The target was a bacterial transcriptional regulator of the HxlR family, and the binder was a nanobody directed at a largely helical patch of its surface.

Target sequence: MENKDILGDCSNGAICHMAYTMNRIAGKWKLVILWHIYDKEVIRYGELKRNIGKITHKMLSNQLKELVSDGIIHKEIYHQVPPKVEYSLTEYGKTLAPIMDMLYEWGKKNRKD

Starting nanobody sequence: QVQLQESGGGLVQPGGSLRLSCAASGSISSVNRMGWYRQTPGNQRELVATINIYGSTRYADSLKGRFTISRENAENTVYLQMNSLKPEDTAIYYCKYSEYYVGEAEVDYWGQGTQVTVSS

Computed backbone of the complex, before any changes:
């Protein structure tokens, strides 16, 4: 189990908590992806791609792979033609829902449109 | 603790309509999802519809177009409008309320269920 992270020395409890969080959900796309999965409860890859719009397929696929690897989302593959892939939050991932709501509310209150 | 109060079930003829309601009271989380599930004897509860605090809905594929879920956030009340009812819609309908907390497991509450019977 690797305790090192991108933000600093994990022997300092406070910075380790933030580093853990950032390693799993930081970046341009992960929180937006998670919000859409949370919002729809279950979402197909194609709908997720369309809802985000500007993300490339390569970037979306890589971000989803990382979120699955971190245990935050569940990927379900239906072997049909064409294949159907669905995503949902794991029980662990659902613990992020109040955080995503706070980010949503901050955006709602601060967006000038 | 959350308490769920369901109403609106009953007996209706094929083709008729019913509107179910479920009010959640008590210590209501600001981040929650409400919905309806139904169950026939010997079977698992199945999804009917859910709705979150943002108004996003999810429906079972088999029920598209006939059922509409809505909610009133100020009163934590969810409604299920059921139109064009068929005998196969006969079931006990359960309200579900799911709430979320930082770093804690989802907490689910179920109503006691309300019977919907569609027969001539």
């Amino acid at each position: 189990m690797e305790n090192k992270d991108i933000l600093g020395d994990c022997s300092n409890g406070a910075i380790c908590h933030m580093a853990y969080t950032m390693n799993r959900i930081a970046g341009k796309w992960k929180l937006v992806i998670l919000w859409h999965i949370y919002d729809k409860e279950v979402i197909r890859y194609g709908e997720l791609k369309r809802n985000i719009g500007k993300i490339t397929h390569k970037m979306l696929s890589n971000q989803l792979k990382e979120l699955v690897s971190d245990g935050i989302i569940h990927k379900e593959i239906y072997h049909q033609v064409p294949p159907k892939v669905e995503y949902s939050l794991t029980e662990y991932g659902k613990t992020l829902a109040p955080i995503m709501d706070m980010l949503y509310e901050w955006g709602k209150k601060n967006r000038k449109d | 603790q959350v308490q769920l109060q369901e109403s609106g079930g009953g007996l209706v003829q094929p083709g008729g309509s019913l509107r179910l309601s479920c009010a959640a009271s008590g210590s209501i989380s600001s981040v929650n999802r409400m919905g309806w599930y139904r169950q026939t004897p010997g079977n698992q509860r199945e999804l009917v519809a859910t709705i979150n605090i943002y108004g996003s809905t999810r429906y079972a594929d088999s029920l598209k177009g006939r059922f509409t879920i809505s909610r009133e956030n100020a009163e934590n009340t969810v409604y299920l409008q059921m139109n064009s009812l068929k005998p196969e819609d006969t079931a006990i309908y359960y309200c579900k309320y799911s709430e979320y907390y930082v770093g804690e497991a989802e907490v689910d509450y179920w109503g006691q269920g309300t019977q919907v019977t569609v027969s001539s």

Residues were numbered sequentially along each chain, without an antibody numbering scheme. On the target, one part of the site comprised Trp35, Tyr38, Asp39 and Lys40 in a helix, followed by Glu41 and Val42 in a loop. The other was a helical stretch from Glu91 to Tyr104, with Lys84 on a strand. All structures and outcomes came from computational prediction, and none from an assay. Each variant was compared with its parent, the best design up to that point.

The predicted outcome of Asn52Ala for engagement of the target was a large loss. In CDR2 of the parent, Asn52 hydrogen-bonded to the target's Asp39, including its backbone. The methyl group of alanine could form no such bonds, and the variant could not be placed reliably on the target. Asn52 therefore seemed important in this version of the loop.

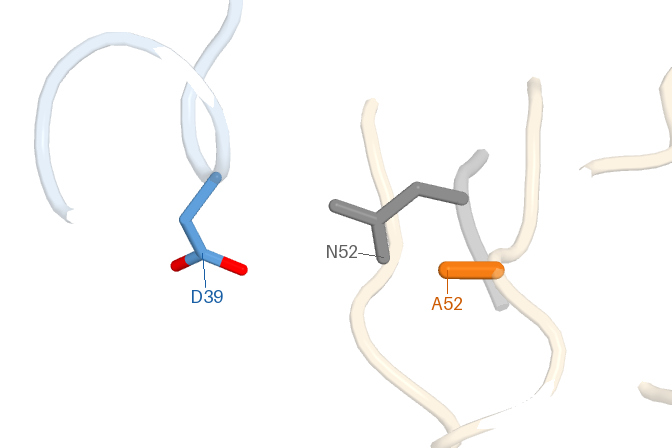
Asn52Ala beside the target's Asp39, with the old side chain in gray, the new one in orange and target residues in blue. Here and below, any dashes link polar atoms that lie close in one sampled model; the description keeps to bonds found in a majority of the models.

Ser56Ile and Arg58Leu were evaluated together, and the resulting nanobody was predicted to bind far more loosely than the parent. Ser56 had hydrogen-bonded to the target's Asp39, while Arg58, also in CDR2, lay against Glu41 and Val42 and formed a salt bridge with the former. No dependable complex emerged. Hydrophobic side chains plausibly suited these acidic partners poorly, although the two mutations could not be separated.

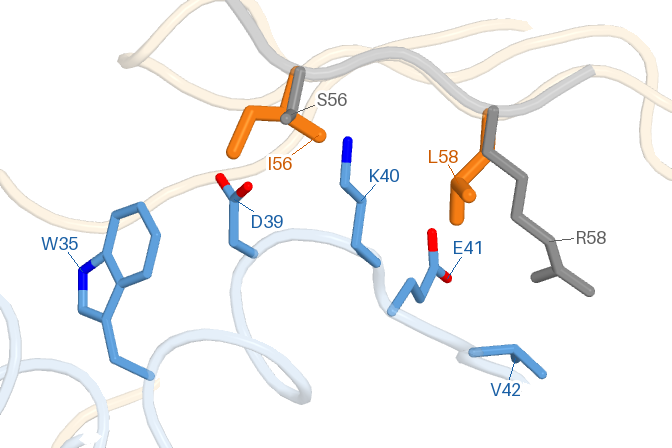
Ser56Ile and Arg58Leu, overlaid on the parent's pose, near target residues Asp39, Glu41 and Val42.

Ser56Gly left the modelled hold on the target much looser. Glycine removed the side chain that had rested against the target's Asp39 and hydrogen-bonded to it, and the binding mode became uncertain. With Asn52 in place, the loop apparently depended on this small polar contact.

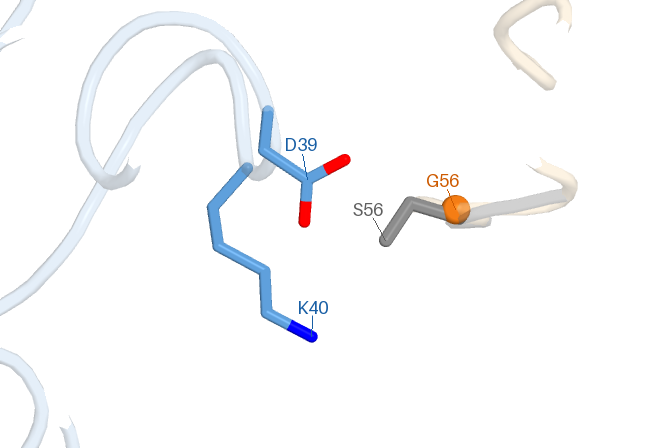
Ser56Gly, overlaid on the parent's pose, beside target residues Asp39 and Lys40.

Introducing Ala105Pro and Glu106Ala into CDR3 raised predicted binding. Glu106 had formed a salt bridge with the target's Lys94 but also sat near the like charge of Glu91, whereas alanine only grazed both. Position 105 made no persistent contact before or after. Relief of repulsion may have outweighed the lost salt bridge, or proline may have stiffened the loop. Both mutations were carried forward.

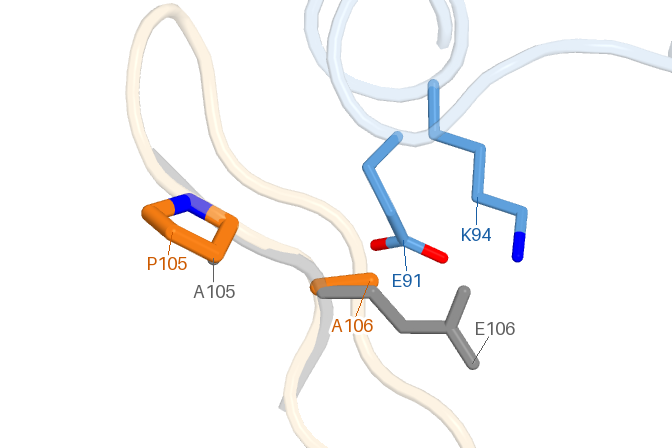
Ala105Pro and Glu106Ala with target residues Glu91 and Lys94.

For the Ser56Tyr variant, computed affinity fell sharply relative to the new parent, and no convincing arrangement of the complex was found. Tyrosine retained a hydroxyl group but held it at the far end of a bulky ring, probably too distant to reproduce the serine's hydrogen bond to the target's Asp39.

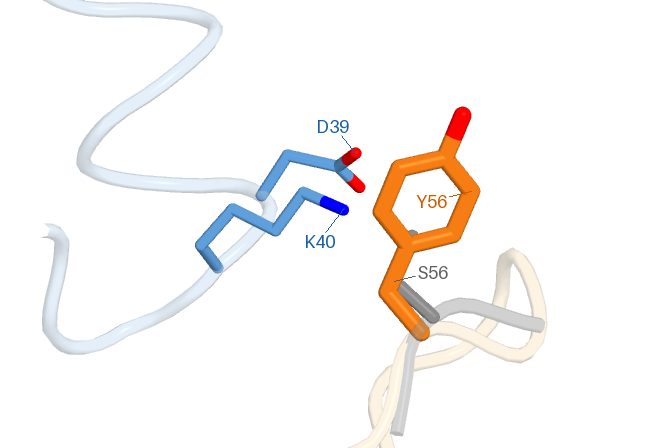
Ser56Tyr beside target residues Asp39 and Lys40.

Combining Ser56Asp with Tyr100Leu produced a large predicted loss of engagement. Aspartate put a negative charge where serine had bonded to the target's Asp39. Leucine replaced a CDR3 ring that had nestled among the target's Tyr38, Lys94, Ala97 and Pro98. The variant's position was unresolved, and either repulsion or reduced packing could have been responsible.

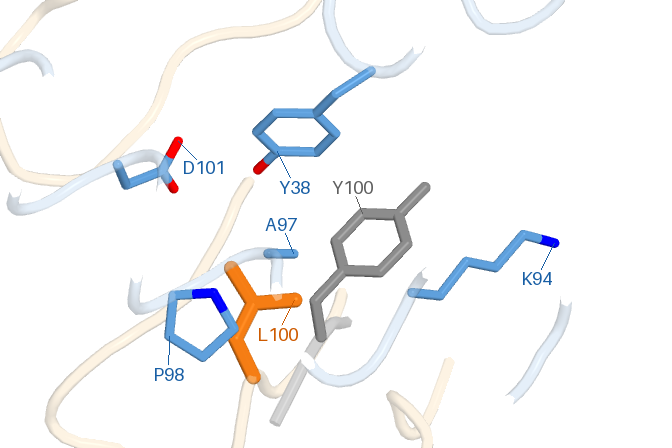
Tyr100Leu among target residues Tyr38, Lys94, Ala97 and Pro98.

When Arg33Tyr was evaluated, the result was a far looser binder in the prediction. Arg33, in CDR1, had hydrogen-bonded to the backbone of the target's Tyr38 and formed a salt bridge with Glu41. A rigid, neutral ring presumably could not serve both partners, and no trustworthy binding mode was obtained.

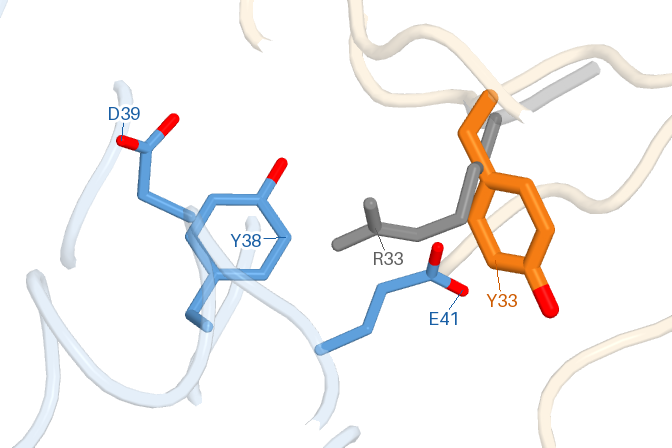
Arg33Tyr near target residues Tyr38, Asp39 and Glu41.

Arg58Ser loosened the modelled hold on the target. The short serine found a hydrogen bond to the backbone of the target's Lys40, but gave up the salt bridge with Glu41 and the packing against Glu41 and Val42. One polar contact seemingly did not compensate for the length and charge of arginine.

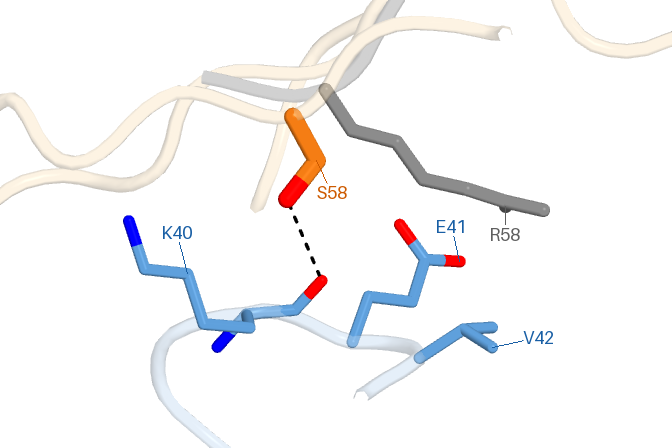
Arg58Ser with target residues Lys40, Glu41 and Val42.

Introducing Arg33Gln and Arg58Met greatly lowered predicted binding. Gln33 hydrogen-bonded to the target's Glu41 but lost the bond to the Tyr38 backbone, and Met58 preserved the packing against Glu41 and Val42. The nanobody's Gly103 also gained a backbone hydrogen bond with the target's Thr95. Both salt bridges to Glu41 were gone, however, suggesting that this glutamate needed a positive partner.

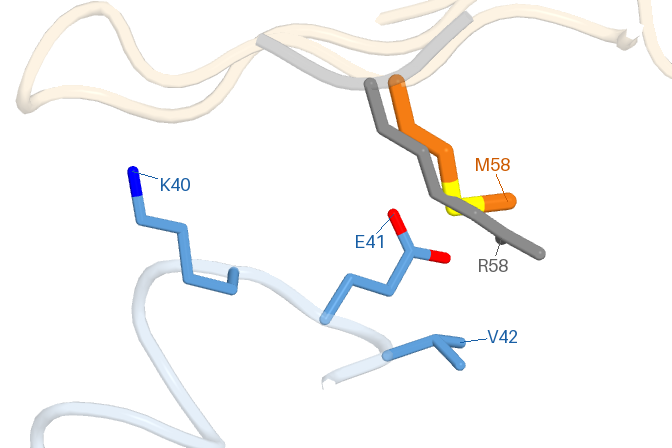
Arg58Met with target residues Lys40, Glu41 and Val42.

For the variant carrying Asn52Trp and Val102Lys, expected affinity dropped steeply. Tryptophan put a large ring where asparagine had bonded to the target's Asp39, and lysine brought a charge to a CDR3 position that had rested on the nonpolar Pro98 and Ile99. Both were plausible mismatches, but the complex was too uncertain to show how either behaved.

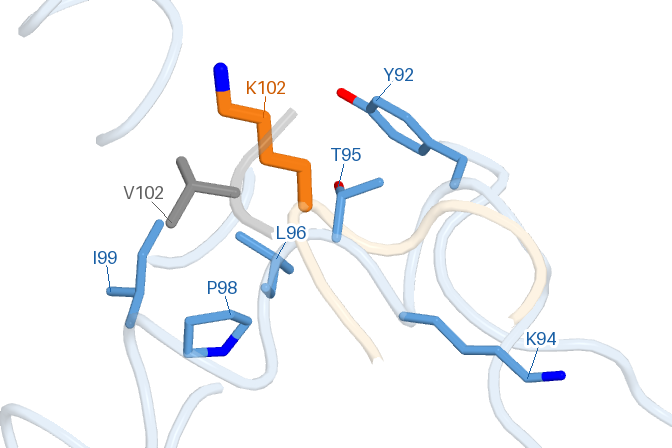
Val102Lys, overlaid on the parent's pose, near target residues Pro98 and Ile99.

The predicted outcome of pairing Asn52Ala with Ser56Gly was an improvement. Ala52 now packed against the target's Asp39, and Gly56 hydrogen-bonded to that residue through its backbone, replacing the side-chain bonds of asparagine and serine. Each mutation alone had been very damaging, albeit before CDR3 was altered. Shrinking both side chains together may have let the loop settle closer to Asp39. This variant became the parent.

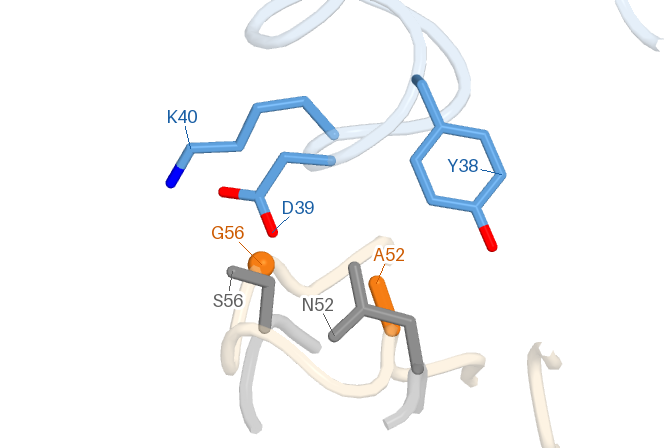
Asn52Ala and Ser56Gly with target residues Tyr38, Asp39 and Lys40.

Evaluation of Ile53Asn gave a nanobody predicted to bind more tightly than its parent. The CDR2 isoleucine had made only marginal contact with the target's Asp101, whereas asparagine hydrogen-bonded to Tyr38. In CDR1, Ser30 gained a hydrogen bond to Asp101 and Val31 came to lie against Tyr38. The amide thus appeared both to supply its own bond and to help seat the neighbouring loop, and it was retained.

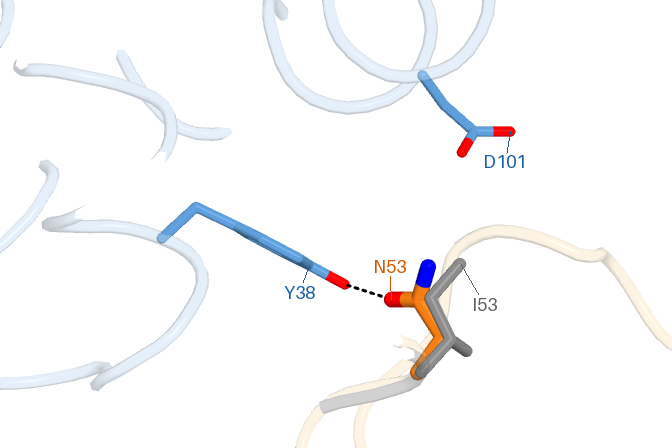
Ile53Asn with target residues Tyr38 and Asp101.

Tyr54Glu left the computed hold on the target far looser. This CDR2 tyrosine had packed against the target's Trp35, Tyr38 and Tyr104 while hydrogen-bonding to Asp101. Glutamate still touched Trp35 and Tyr104, and hydrogen-bonded to the latter, but it lost Tyr38 and brought its charge close to the target's Asp101 and Glu105. Repulsion probably compounded the loss of the ring.

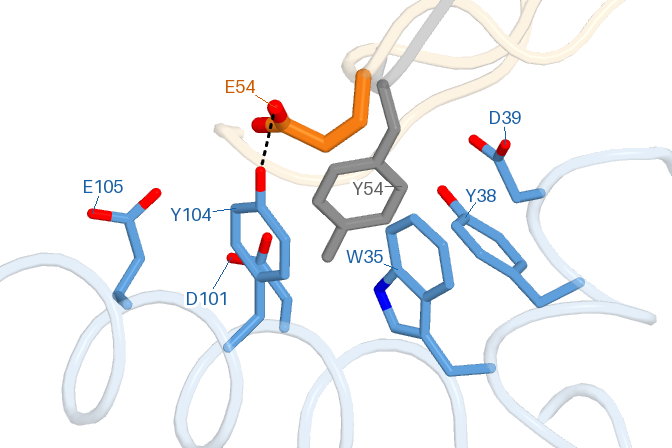
Tyr54Glu among target residues Trp35, Tyr38, Asp101, Tyr104 and Glu105.

Introducing Arg33His and Gly56Ser lowered predicted binding. His33 kept the hydrogen bond to the backbone of the target's Tyr38 and lay against Tyr38 and Glu41, but lacked the Glu41 salt bridge and the Asp39 backbone bond that arginine made in this parent. Ser56 bonded to Asp39 and touched Lys40, and the nanobody's Tyr54 gained contact with Asp39. These additions apparently fell short, though this variant could not apportion the loss between its mutations.

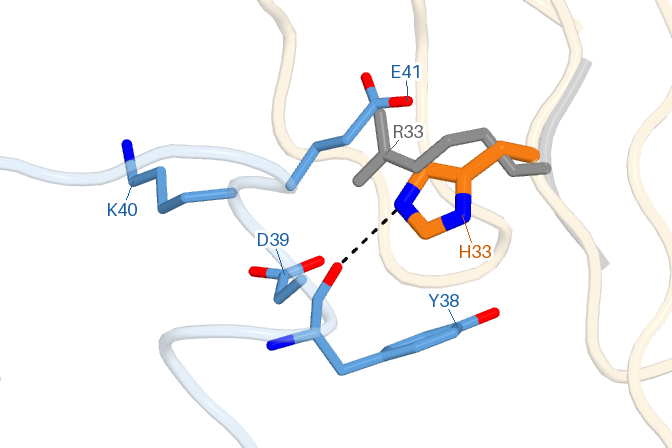
Arg33His with target residues Tyr38, Asp39 and Glu41.

For the variant with Tyr54Gly and Glu104Arg, modelled affinity fell. Glycine gave up the target's aromatic cluster and merely brushed Asp39, while the nanobody's residue 104, in CDR3, scarcely reached Thr95 with either charge. Ala52 gained packing on the target's Tyr38 and Asn53 a bond to Asp101, but the recently acquired contacts of Ser30 and Val31 disappeared. The missing ring was the likelier cause, although it was not tested alone here.

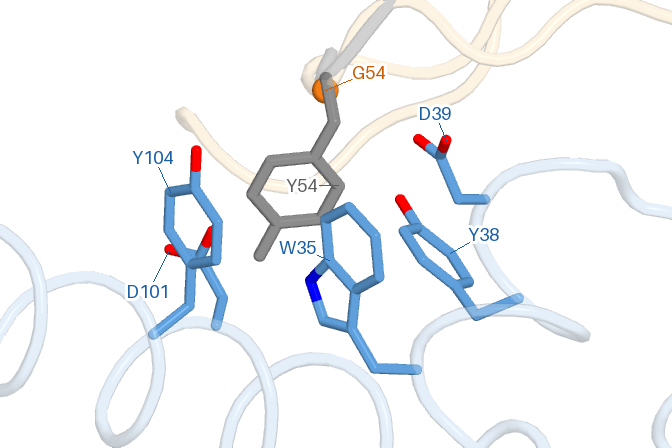
Tyr54Gly among target residues Trp35, Tyr38, Asp39, Asp101 and Tyr104.

Gly56Ser on its own gave a predicted loss of engagement. Serine again hydrogen-bonded to the target's Asp39 and touched Lys40, and Tyr54 again reached Asp39. Arg33, although unchanged, lost its bond to the Asp39 backbone and its salt bridge with Glu41. Alongside Ala52, even a small side chain at position 56 seemed to disturb neighbouring contacts, so the earlier loss with Arg33His could not simply be assigned to histidine.

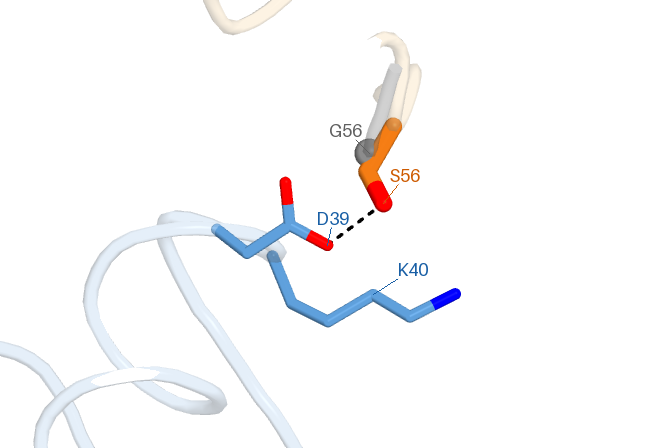
Gly56Ser beside target residues Asp39 and Lys40.

Tyr100Glu and Ala106Thr were evaluated together, yielding a much looser predicted binder with no well-defined position on the target. Ala106 had only skimmed the target's Glu91, whereas Tyr100 had packed against Tyr38, Lys94, Ala97 and Pro98. Placing a carboxylate on that largely nonpolar surface was the more probable cause, but a contribution from threonine could not be excluded.

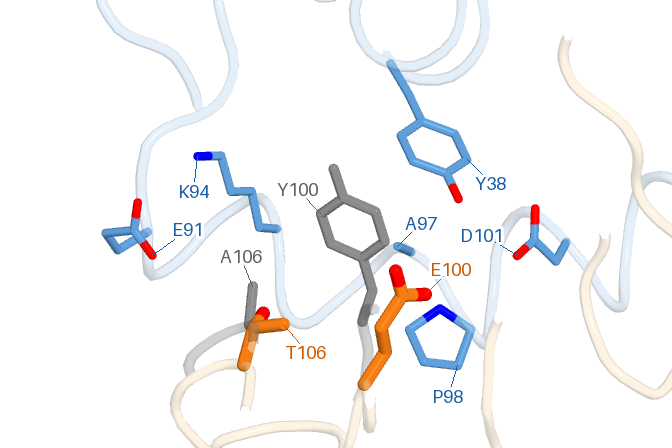
Tyr100Glu and Ala106Thr with target residues Tyr38, Glu91, Lys94, Ala97 and Pro98.

Tyr54Leu left the predicted hold on the target looser. Leucine maintained packing against the target's Trp35 and Tyr104, but lost the Tyr38 contact and could not hydrogen-bond to Asp101. Asn53 took up a bond to Asp101, while Ser30 lost its own and Val31 parted from Tyr38. Hydrophobic bulk thus appeared to replace only part of what tyrosine provided.

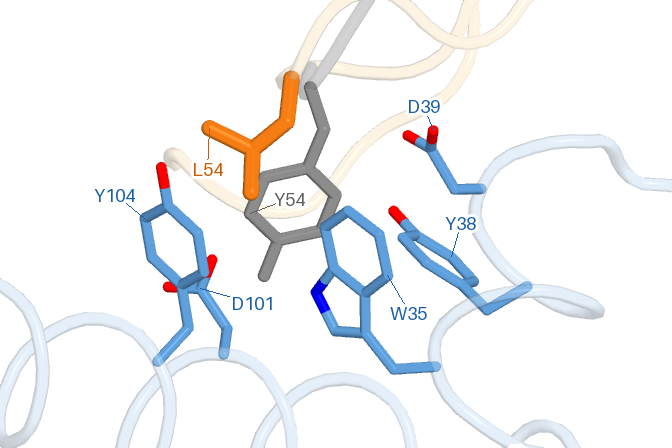
Tyr54Leu among target residues Trp35, Tyr38, Asp101 and Tyr104.

The best design overall was therefore the Ile53Asn variant, which also carried Asn52Ala, Ser56Gly, Ala105Pro and Glu106Ala. It was predicted to bind far better than the starting nanobody, through a confidently modelled interface that also included a salt bridge from framework Asp61 to the target's Lys84.

Final nanobody sequence: QVQLQESGGGLVQPGGSLRLSCAASGSISSVNRMGWYRQTPGNQRELVATIANYGGTRYADSLKGRFTISRENAENTVYLQMNSLKPEDTAIYYCKYSEYYVGEPAVDYWGQGTQVTVSS

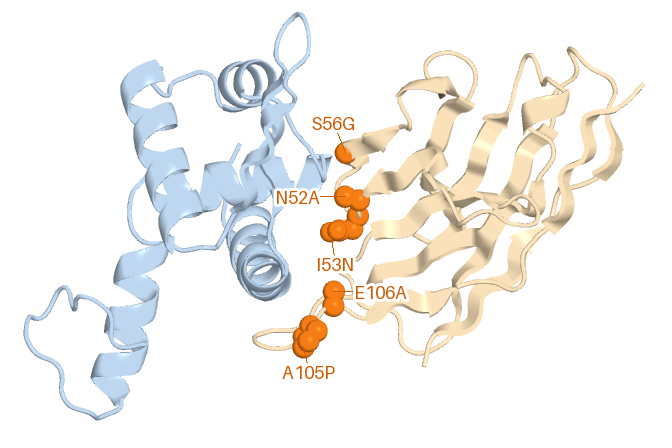
The final complex, with the target in pale blue, the nanobody in pale orange and side chains differing from the start as orange spheres.

Taken together, the predictions favored a binder that matched each part of the site with distinct chemistry. The target's Glu41 was best served by long, positive side chains at nanobody positions 33 and 58, supported by a hydrogen bond from Thr50. The cluster of Trp35, Tyr38 and Tyr104 favored tyrosine at position 54, where it could both pack and bond to Asp101, and asparagine at 53 added a bond to Tyr38. Around the target's Asp39, the preferred arrangement was alanine at 52 with glycine at 56, introduced as a pair. The surface around Pro98 was covered by the nanobody's Val31, Tyr100 and Val102, although replacements at the latter two were tested only in combination. In CDR3, Pro105 with a neutral Ala106 was preferred to the original pair.

The predictions disfavored bulky side chains at position 56, removal of the positive charges facing Glu41, and loss of the tyrosine rings at 54 and 100. They also argued against placing acidic residues beside the target's own carboxylates, most clearly near Asp101 and Glu105.